# Designing a minibinder against a YtzH-like protein

A glutamate met by a cluster of binder arginines is the landmark of this site on the YtzH-like protein from Bacillaceae. Beside it lies a patch of leucine and isoleucine side chains with a polar rim.

Target sequence: MPLTSKDQLHILYDLLSEQSEVCQGSISECQQIQRLVHSLLSKEDVTNKEVLDLLPDIYHYGRQGELAEDLSQHISNHTTHLQQWTNSIQASNDS

Starting minibinder, 89 residues: MPHVKTLEEKIEYMYKLLDDIEKEVRGSKKMMKEAKKARKDLDEFKNGKISLKEYIRLAKRFSRKLLNYLGYSHPLSVDMFHLTRLFEQ

Modelled complex:
Amino acid sequence: MPLTSKDQLHILYDLLSEQSEVCQGSISECQQIQRLVHSLLSKEDVTNKEVLDLLPDIYHYGRQGELAEDLSQHISNHTTHLQQWTNSIQASNDS
Amino acid sequence: MPHVKTLEEKIEYMYKLLDDIEKEVRGSKKMMKEAKKARKDLDEFKNGKISLKEYIRLAKRFSRKLLNYLGYSHPLSVDMFHLTRLFEQ
């Protein structure tokens, strides 16, 4: 049975939380963020408006991180956003 | 995966899952190295060298790499994701 949107939101949460905690990441992780957001938007079963409104911003964060000359600095510049995004995802996905 | 499993049973299931994963990823030197590291992480957790919290962090990292390699629908990727979550319960 494939992973659900709830499962994919858990993966996104874990990935963003780890980047926020250590201010380190990889280009591969940034690409994974983009793929997860694309998948979540394509599924049409994410109905929480707060989360849906954040997904494009998270996609952009991933894309800019992929293109960044200093990924660690990019992550550090987004610590507040990362905390806000992960809190919203957790609240939506918490069951 | 029932959440009634003991920690020791979860560890045993993880070793069996890693055996299957190693067979599946033998075609990739990179993923084989990652799978061997995941086994070492489990060994260290079992032997008390790393905490449950640190083991879960490492296992989630491996699970994400496996999802990228095998795909989100592959049974081994799905099983690794769910078993890792069971350690949090």
């Amino acid at each position: 049975m494939p992973l659900t949107s709830k499962d994919q939101l858990h993966i996104l949460y874990d990935l963003l939380s780890e980047q926020s905690e250590v201010c380190q990441g990889s280009i591969s992780e940034c690409q994974q963020i983009q793929r997860l957001v694309h998948s979540l938007l394509s599924k049409e079963d994410v109905t929480n408006k707060e989360v849906l409104d954040l997904l494009p911003d998270i996609y952009h964060y991933g894309r800019q991180g992929e293109l960044a000359e200093d990924l660690s600095q990019h992550i550090s510049n987004h610590t507040t956003h990362l905390q806000q995004w992960t809190n919203s995802i957790q609240a939506s996905n918490d069951s | 995966m029932p959440h009634v499993k003991t920690l020791e049973e979860k560890i045993e299931y993880m070793y069996k899952l890693l055996d299957d994963i190693e067979k599946e990823v033998r075609g990739s030197k990179k993923m084989m190295k990652e799978a061997k590291k995941a086994r070492k992480d489990l060994d260290e957790f079992k032997n008390g060298k790393i905490s449950l919290k640190e083991y879960i962090r490492l296992a989630k990292r491996f699970s994400r790499k496996l999802l990228n390699y095998l795909g989100y629908s592959h049974p081994l990727s799905v099983d690794m994701f769910h078993l890792t979550r069971l350690f949090e319960q």

All structures and outcomes here are computed predictions that have not been checked by experiment.

That glutamate, target E18, forms salt bridges with R57, R61 and R64 on binder helix 3, while binder K60 pairs with target D14. Binder R64, L67, Y72, V78 and F81 cover the hydrophobic target residues L3, I11, L15 and L36. Each mutant is built on the best design so far, called the current lead.

## Mutant 1: N68Y and Y72H

According to the prediction, N68Y with Y72H makes the binder no better or worse at holding the target. On helix 3, Y68 gives up asparagine's hydrogen bonds to target Q32 and R35, but lies against both and bonds to Q31. In the following loop, H72 leaves target I11 and Q32 and hydrogen-bonds to Q8 and the L3 backbone. Gains may offset losses, and the starting design remains the lead.

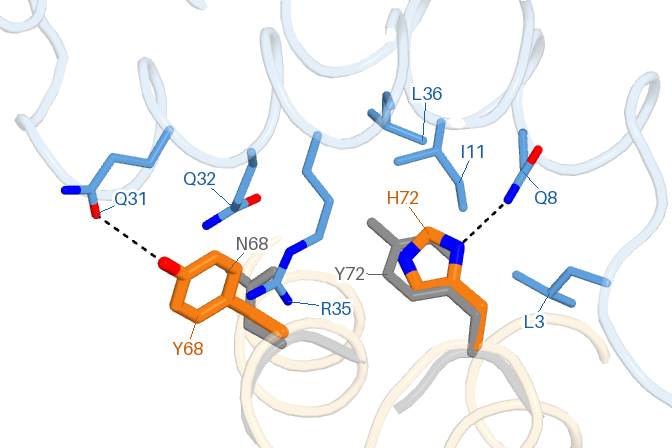
N68Y and Y72H near target Q8, Q31, Q32 and R35, with old side chains gray, new ones orange and target residues blue. In every panel, a dashed line is a polar contact in that particular model; the description keeps to bonds found in a majority of the models.

## Mutant 2: S73L and V78W

Against the target, the S73L/V78W form is predicted to perform far worse than the current lead. Loop residue S73 only grazes target P2, while V78 on helix 4 rests on target L3. The mutant cannot be placed reliably, so its contacts are unknown. Tryptophan may be too bulky for valine's space, though the leucine could also be responsible.

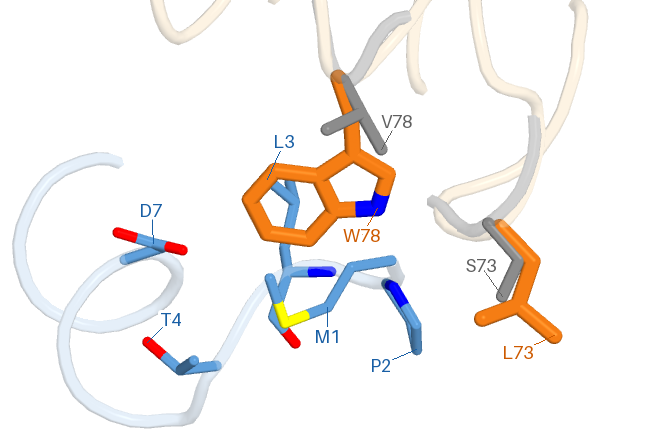
S73L and V78W laid onto the earlier design's pose, near target M1, P2 and L3.

## Mutant 3: R64L and Y72Q

In the R64L/Y72Q variant, the modelled bond with the target is weaker than in the current lead. L64 touches target D14 and L15, but loses arginine's salt bridge to E18, packing on I11 and backbone hydrogen bond with Q32. Q72 trades target I11 and Q32 for L3 and Q8, and binder N68 also stops bonding to Q32. Thinning this polar network plausibly explains the decline.

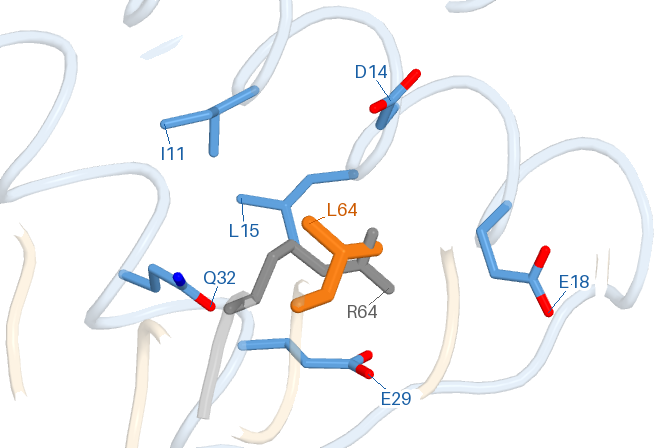
R64L beside target I11, D14, L15, E18 and Q32.

## Mutant 4: L67F and D79E

The prediction has L67F with D79E making the binder worse at holding the target. On helix 3, F67 meets target L3 and I11 just as leucine does, and position 79 on helix 4 has no lasting target contact with either side chain. The contacts don't explain the loss, although a rigid ring may fit less comfortably.

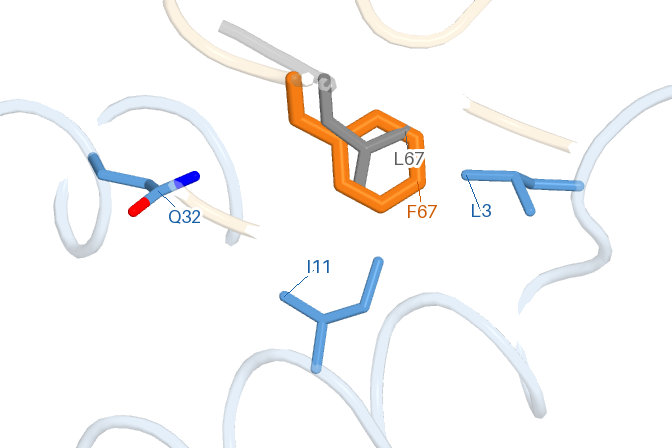
L67F with target L3, I11 and Q32.

## Mutant 5: D79N

The D79N form is predicted to perform better against the target than the current lead. Neither aspartate nor asparagine steadily touches the target, so no direct contact accounts for this. Removing a negative charge might ease the approach to an acidic target helix, or help the binder's own fold. D79N is carried forward.

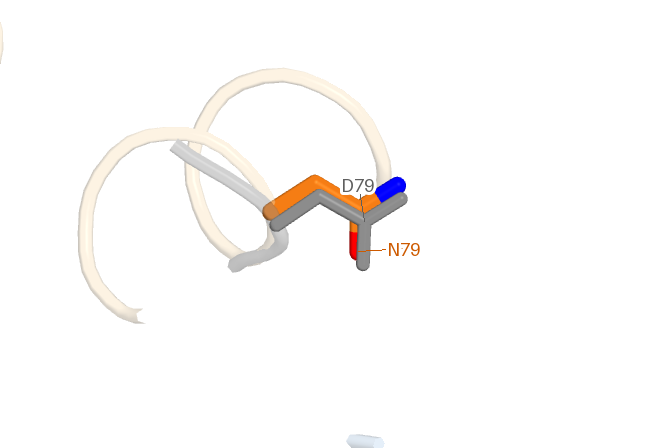
D79N, with no target residue close enough to be drawn.

## Mutant 6: N68Q and V78T

With N68Q and V78T, the computed bond with the target is stronger than in the current lead. Q68 still leans on target Q32 and hydrogen-bonds to R35, though its hydrogen bond to Q32 goes. T78 keeps valine's contact with target L3 and adds a hydrogen bond to the M1 backbone, as suits a similarly shaped side chain bearing a hydroxyl. Binder Y72 also gains contact with target R35. Either substitution could be the useful one, and both enter the lead.

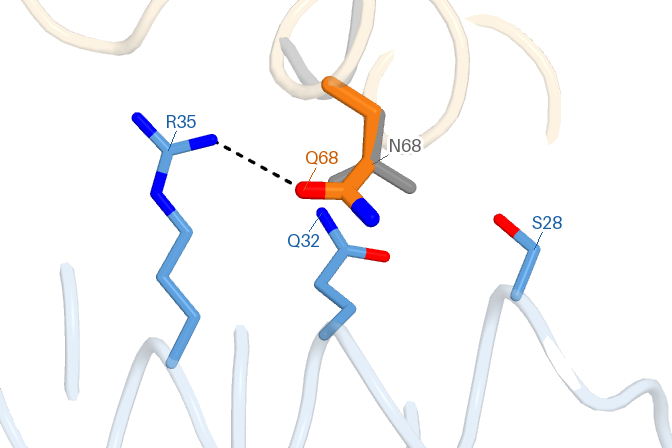
N68Q next to target S28, Q32 and R35.

## Mutant 7: F81S and R85P

According to the prediction, F81S with R85P leaves the binder worse at holding the target. In the lead's helix 4, F81 covers target L3, D7 and I11, while R85 lies against target H10 and pairs with D14. Serine scarcely reaches the patch, and proline makes no steady contact and may distort the helix. Binder L67 also loses target I11. A new hydrogen bond from binder H82 to target D7 apparently cannot compensate.

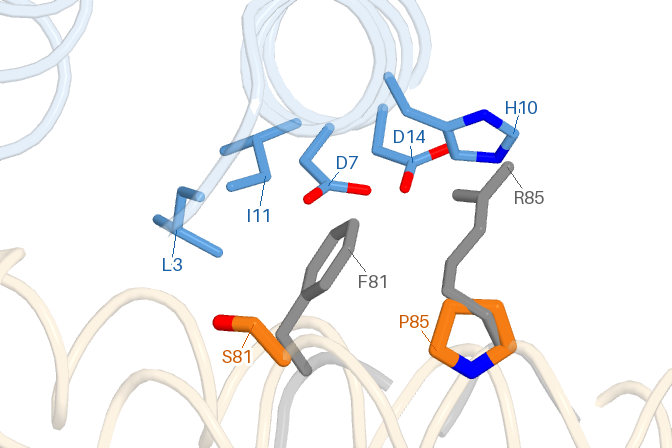
F81S and R85P opposite target L3, D7, H10, I11 and D14.

## Mutant 8: K60Q and Y72F

Against the target, the K60Q/Y72F form is expected to perform far worse than the current lead. No trustworthy bound arrangement emerges, so the explanation rests on the old contacts. Neutral glutamine cannot reproduce lysine's salt bridge to target D14, and phenylalanine lacks tyrosine's hydroxyl for bonding to target Q32. Either loss could matter.

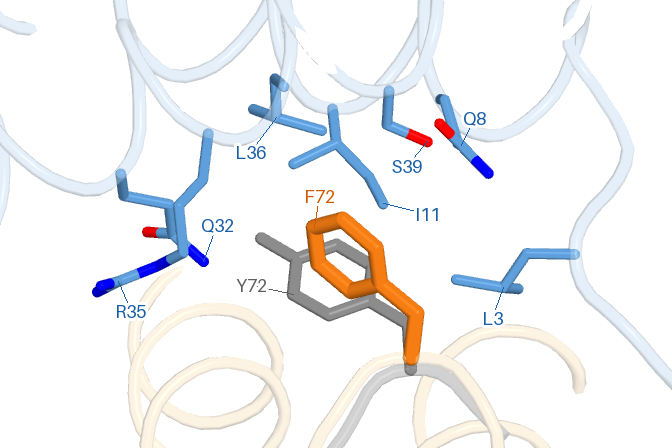
Y72F among target L3, Q32, R35 and L36.

## Mutant 9: K37E and Y55F

In the K37E/Y55F variant, predicted binding is stronger than in the current lead. Position 37 on helix 2 and position 55 on helix 3 have no persistent target contact before or after. Any benefit is presumably indirect, perhaps through how the binder's helices sit together. Both substitutions are kept.

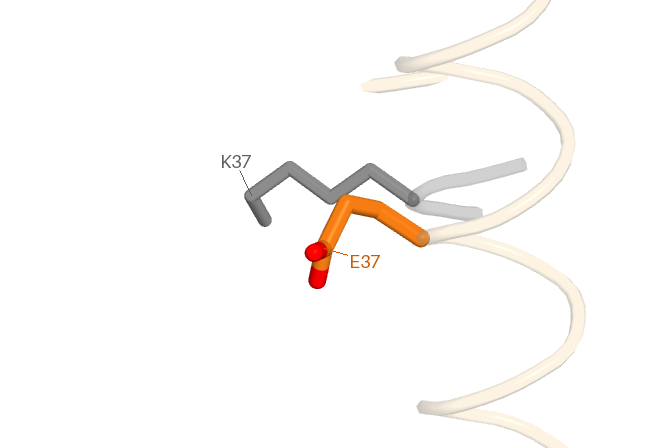
K37E, with no target residue near enough to show.

## Mutant 10: Y72T and F81V

Y72T with F81V is predicted to make the binder far worse at holding the target. T72 touches target L3 and bonds to it through the backbone, but loses Q32, R35 and L36. V81 retains target L3 and I11 while losing D7 and H10, and binder L67 slips off I11. Binder H82 and R85 pick up polar contacts with target D7, yet the smaller side chains probably leave too much surface uncovered.

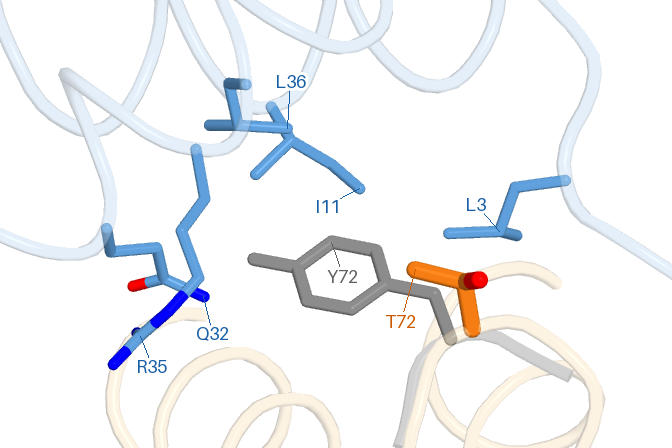
Y72T facing target L3, Q32, R35 and L36.

## Mutant 11: Y72F and H82F

In the model, the Y72F/H82F form performs far worse against the target than the current lead. F72 adds contact with target Q8 and S39 and a backbone bond to L3, while F82 on helix 4 settles on target L3 and D7, which histidine only brushes. However, binder positions 72 and 64 lose their hydrogen bonds with target Q32, and L67 loses target I11. Broader packing seems a poor exchange for those interactions.

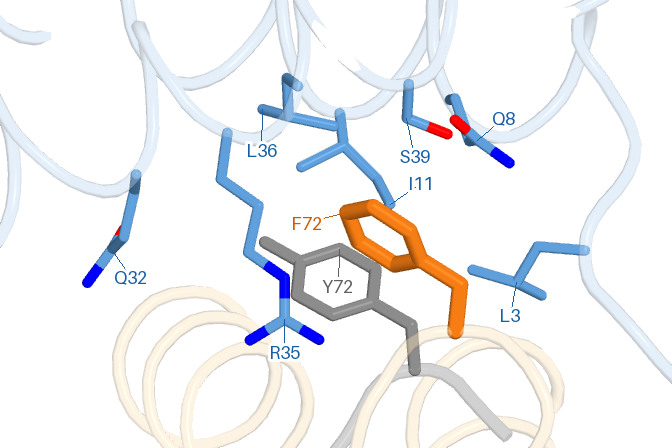
Y72F with target L3, Q8, Q32, R35, L36 and S39.

## Mutant 12: R64S and Y72D

In the R64S/Y72D variant, the expected bond with the target is far weaker than in the current lead. The model finds no dependable placement. Serine lacks the length and charge that let arginine cross target I11 and L15 and pair with E18. Aspartate would put a charge where tyrosine's ring meets target L3 and L36. Both are plausible causes.

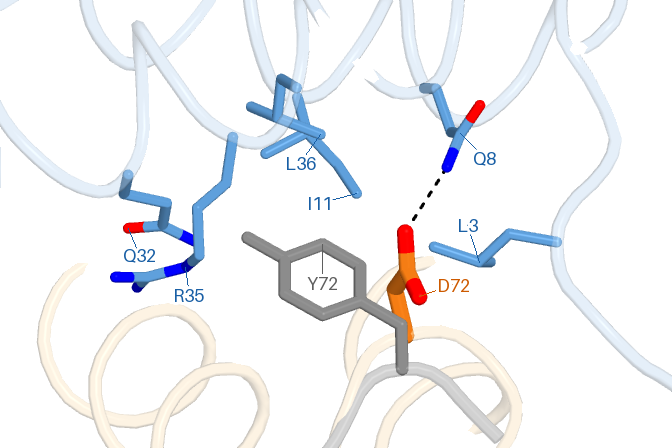
Y72D near target L3, Q32, R35 and L36.

## Mutant 13: P2S and L67Y

According to the prediction, P2S with L67Y makes the binder far worse at holding the target. Binder position 2, in the N-terminal loop, has no steady target contact either way. Y67 keeps leucine's contact with target I11, but binder Y72 loses target Q32 and R35 in favor of Q8 and the L3 backbone. The larger ring at 67 may be displacing its neighbor.

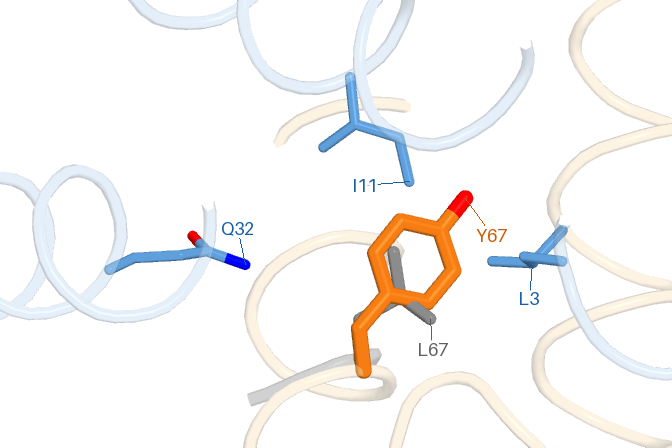
L67Y beside target L3, I11 and Q32.

## Mutant 14: Q68D and F81Y

The Q68D/F81Y form is computed to perform far worse against the target than the current lead. In this lead, Q68 hydrogen-bonds to the backbone of target S28. D68 swaps that for a salt bridge to target R35, which binder Y72 stops touching. Y81 keeps all of phenylalanine's partners. The shorter acid may upset the arrangement around R35, or the added hydroxyl at 81 may be costly to bury.

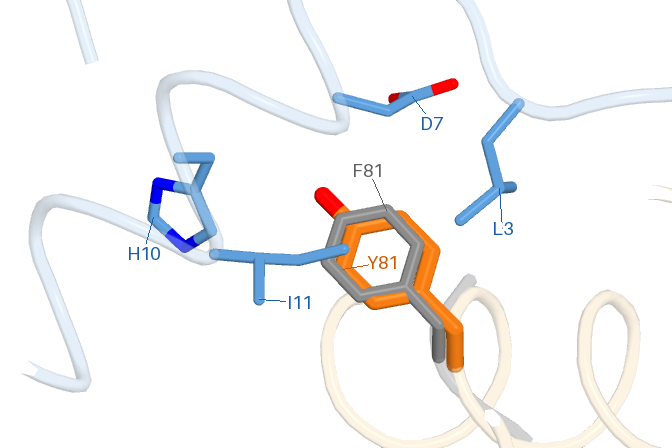
F81Y against target L3, D7, H10 and I11.

## Mutant 15: K60R and R64K

With K60R and R64K, modelled binding is far weaker than in the current lead. Both positions stay positive, yet no reliable complex is predicted. In the lead, K60 pairs with target D14 and R64 with target E18. Charge alone therefore seems insufficient: reach and shape, perhaps arginine's flat guanidinium group at 64, probably count too.

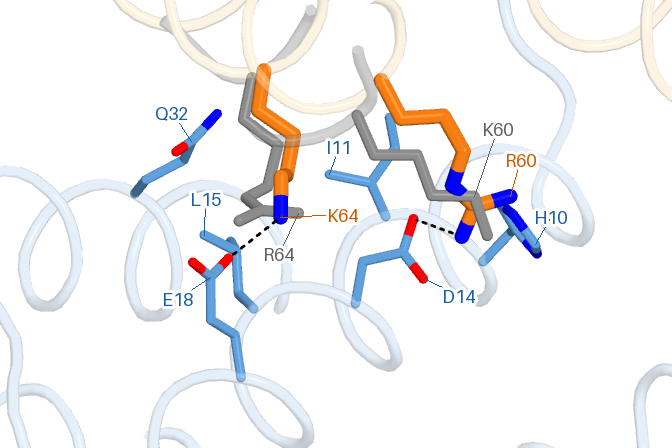
K60R and R64K opposite target I11, D14, L15 and E18.

## Mutant 16: Q68Y and R85S

Q68Y with R85S leaves the binder far worse at holding the target, according to the prediction. Y68 spreads over target S28, Q31, Q32 and R35, hydrogen-bonding to Q31 instead of the S28 backbone. S85 loses arginine's packing and hydrogen bond with target H10. Tyrosine at 68 is tolerated in mutant 1, which casts suspicion on R85S, although the backgrounds differ.

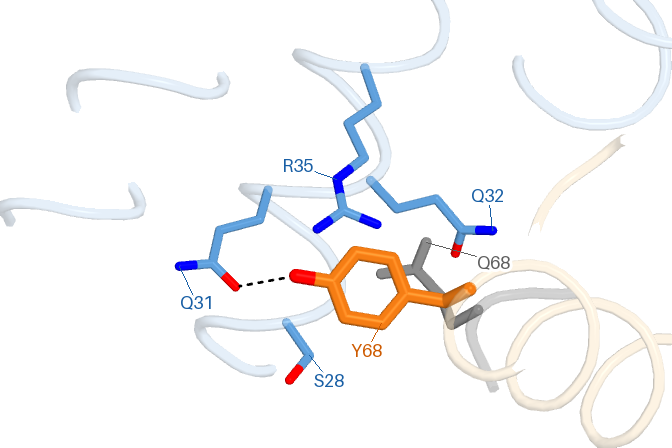
Q68Y alongside target S28, Q31, Q32 and R35.

## Mutant 17: R61M and F81M

Against the target, the R61M/F81M form is predicted to perform worse than the current lead. Uncharged M61 hardly meets target E18, and both R61's and R64's salt bridges to it disappear. M81 holds target L3, D7 and I11 but misses H10, while binder H82 gains a hydrogen bond to D7. Lost charge pairing and the missing ring may both contribute.

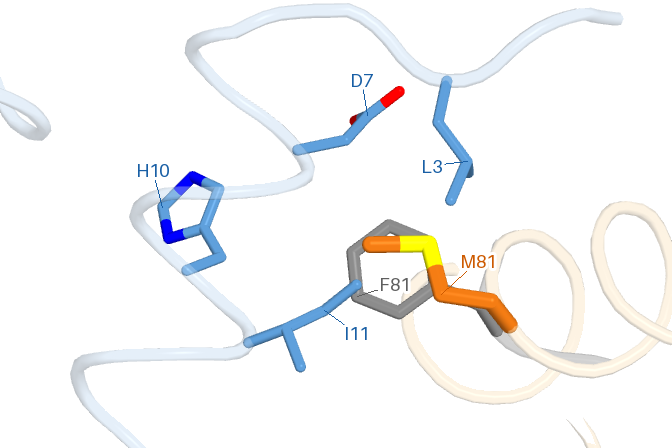
F81M near target L3, D7, H10 and I11.

## What this target wants from a binder

The best design is mutant 9, carrying K37E, Y55F, N68Q, V78T and D79N. Its predicted binding is far better than the starting design's, and its interface is modelled with confidence.

Final sequence: MPHVKTLEEKIEYMYKLLDDIEKEVRGSKKMMKEAKEARKDLDEFKNGKISLKEFIRLAKRFSRKLLQYLGYSHPLSTNMFHLTRLFEQ

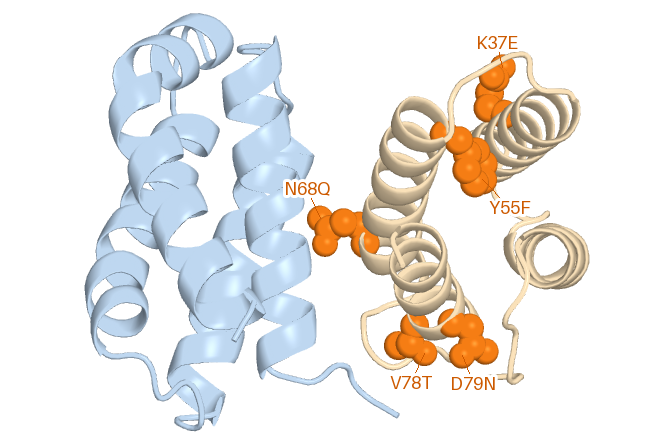
The final complex, with the target pale blue, the binder pale orange and side chains that differ from the start as orange spheres.

Since most substitutions come in pairs, individual preferences are inferences. The predictions favor long, positive side chains facing target D14 and E18: binder R57, K60, R61 and R64, the last also covering target I11 and L15. They favor leucine at 67 against target I11, phenylalanine at 81 across target L3, D7, H10 and I11, and arginine at 85 beside H10.

At 72 they favor tyrosine, which combines packing on target L3, R35 and L36 with a hydrogen bond to Q32. Only histidine, paired with N68Y, breaks even there. Glutamine at 68 and threonine at 78 help as a pair, and away from the interface so do D79N and the K37E/Y55F combination.

The predictions argue against aromatic rings at 67, added bulk at 73 and 78 together, small residues at 72, 81 or 85, and neutralizing or interchanging the basic residues at 60 and 64.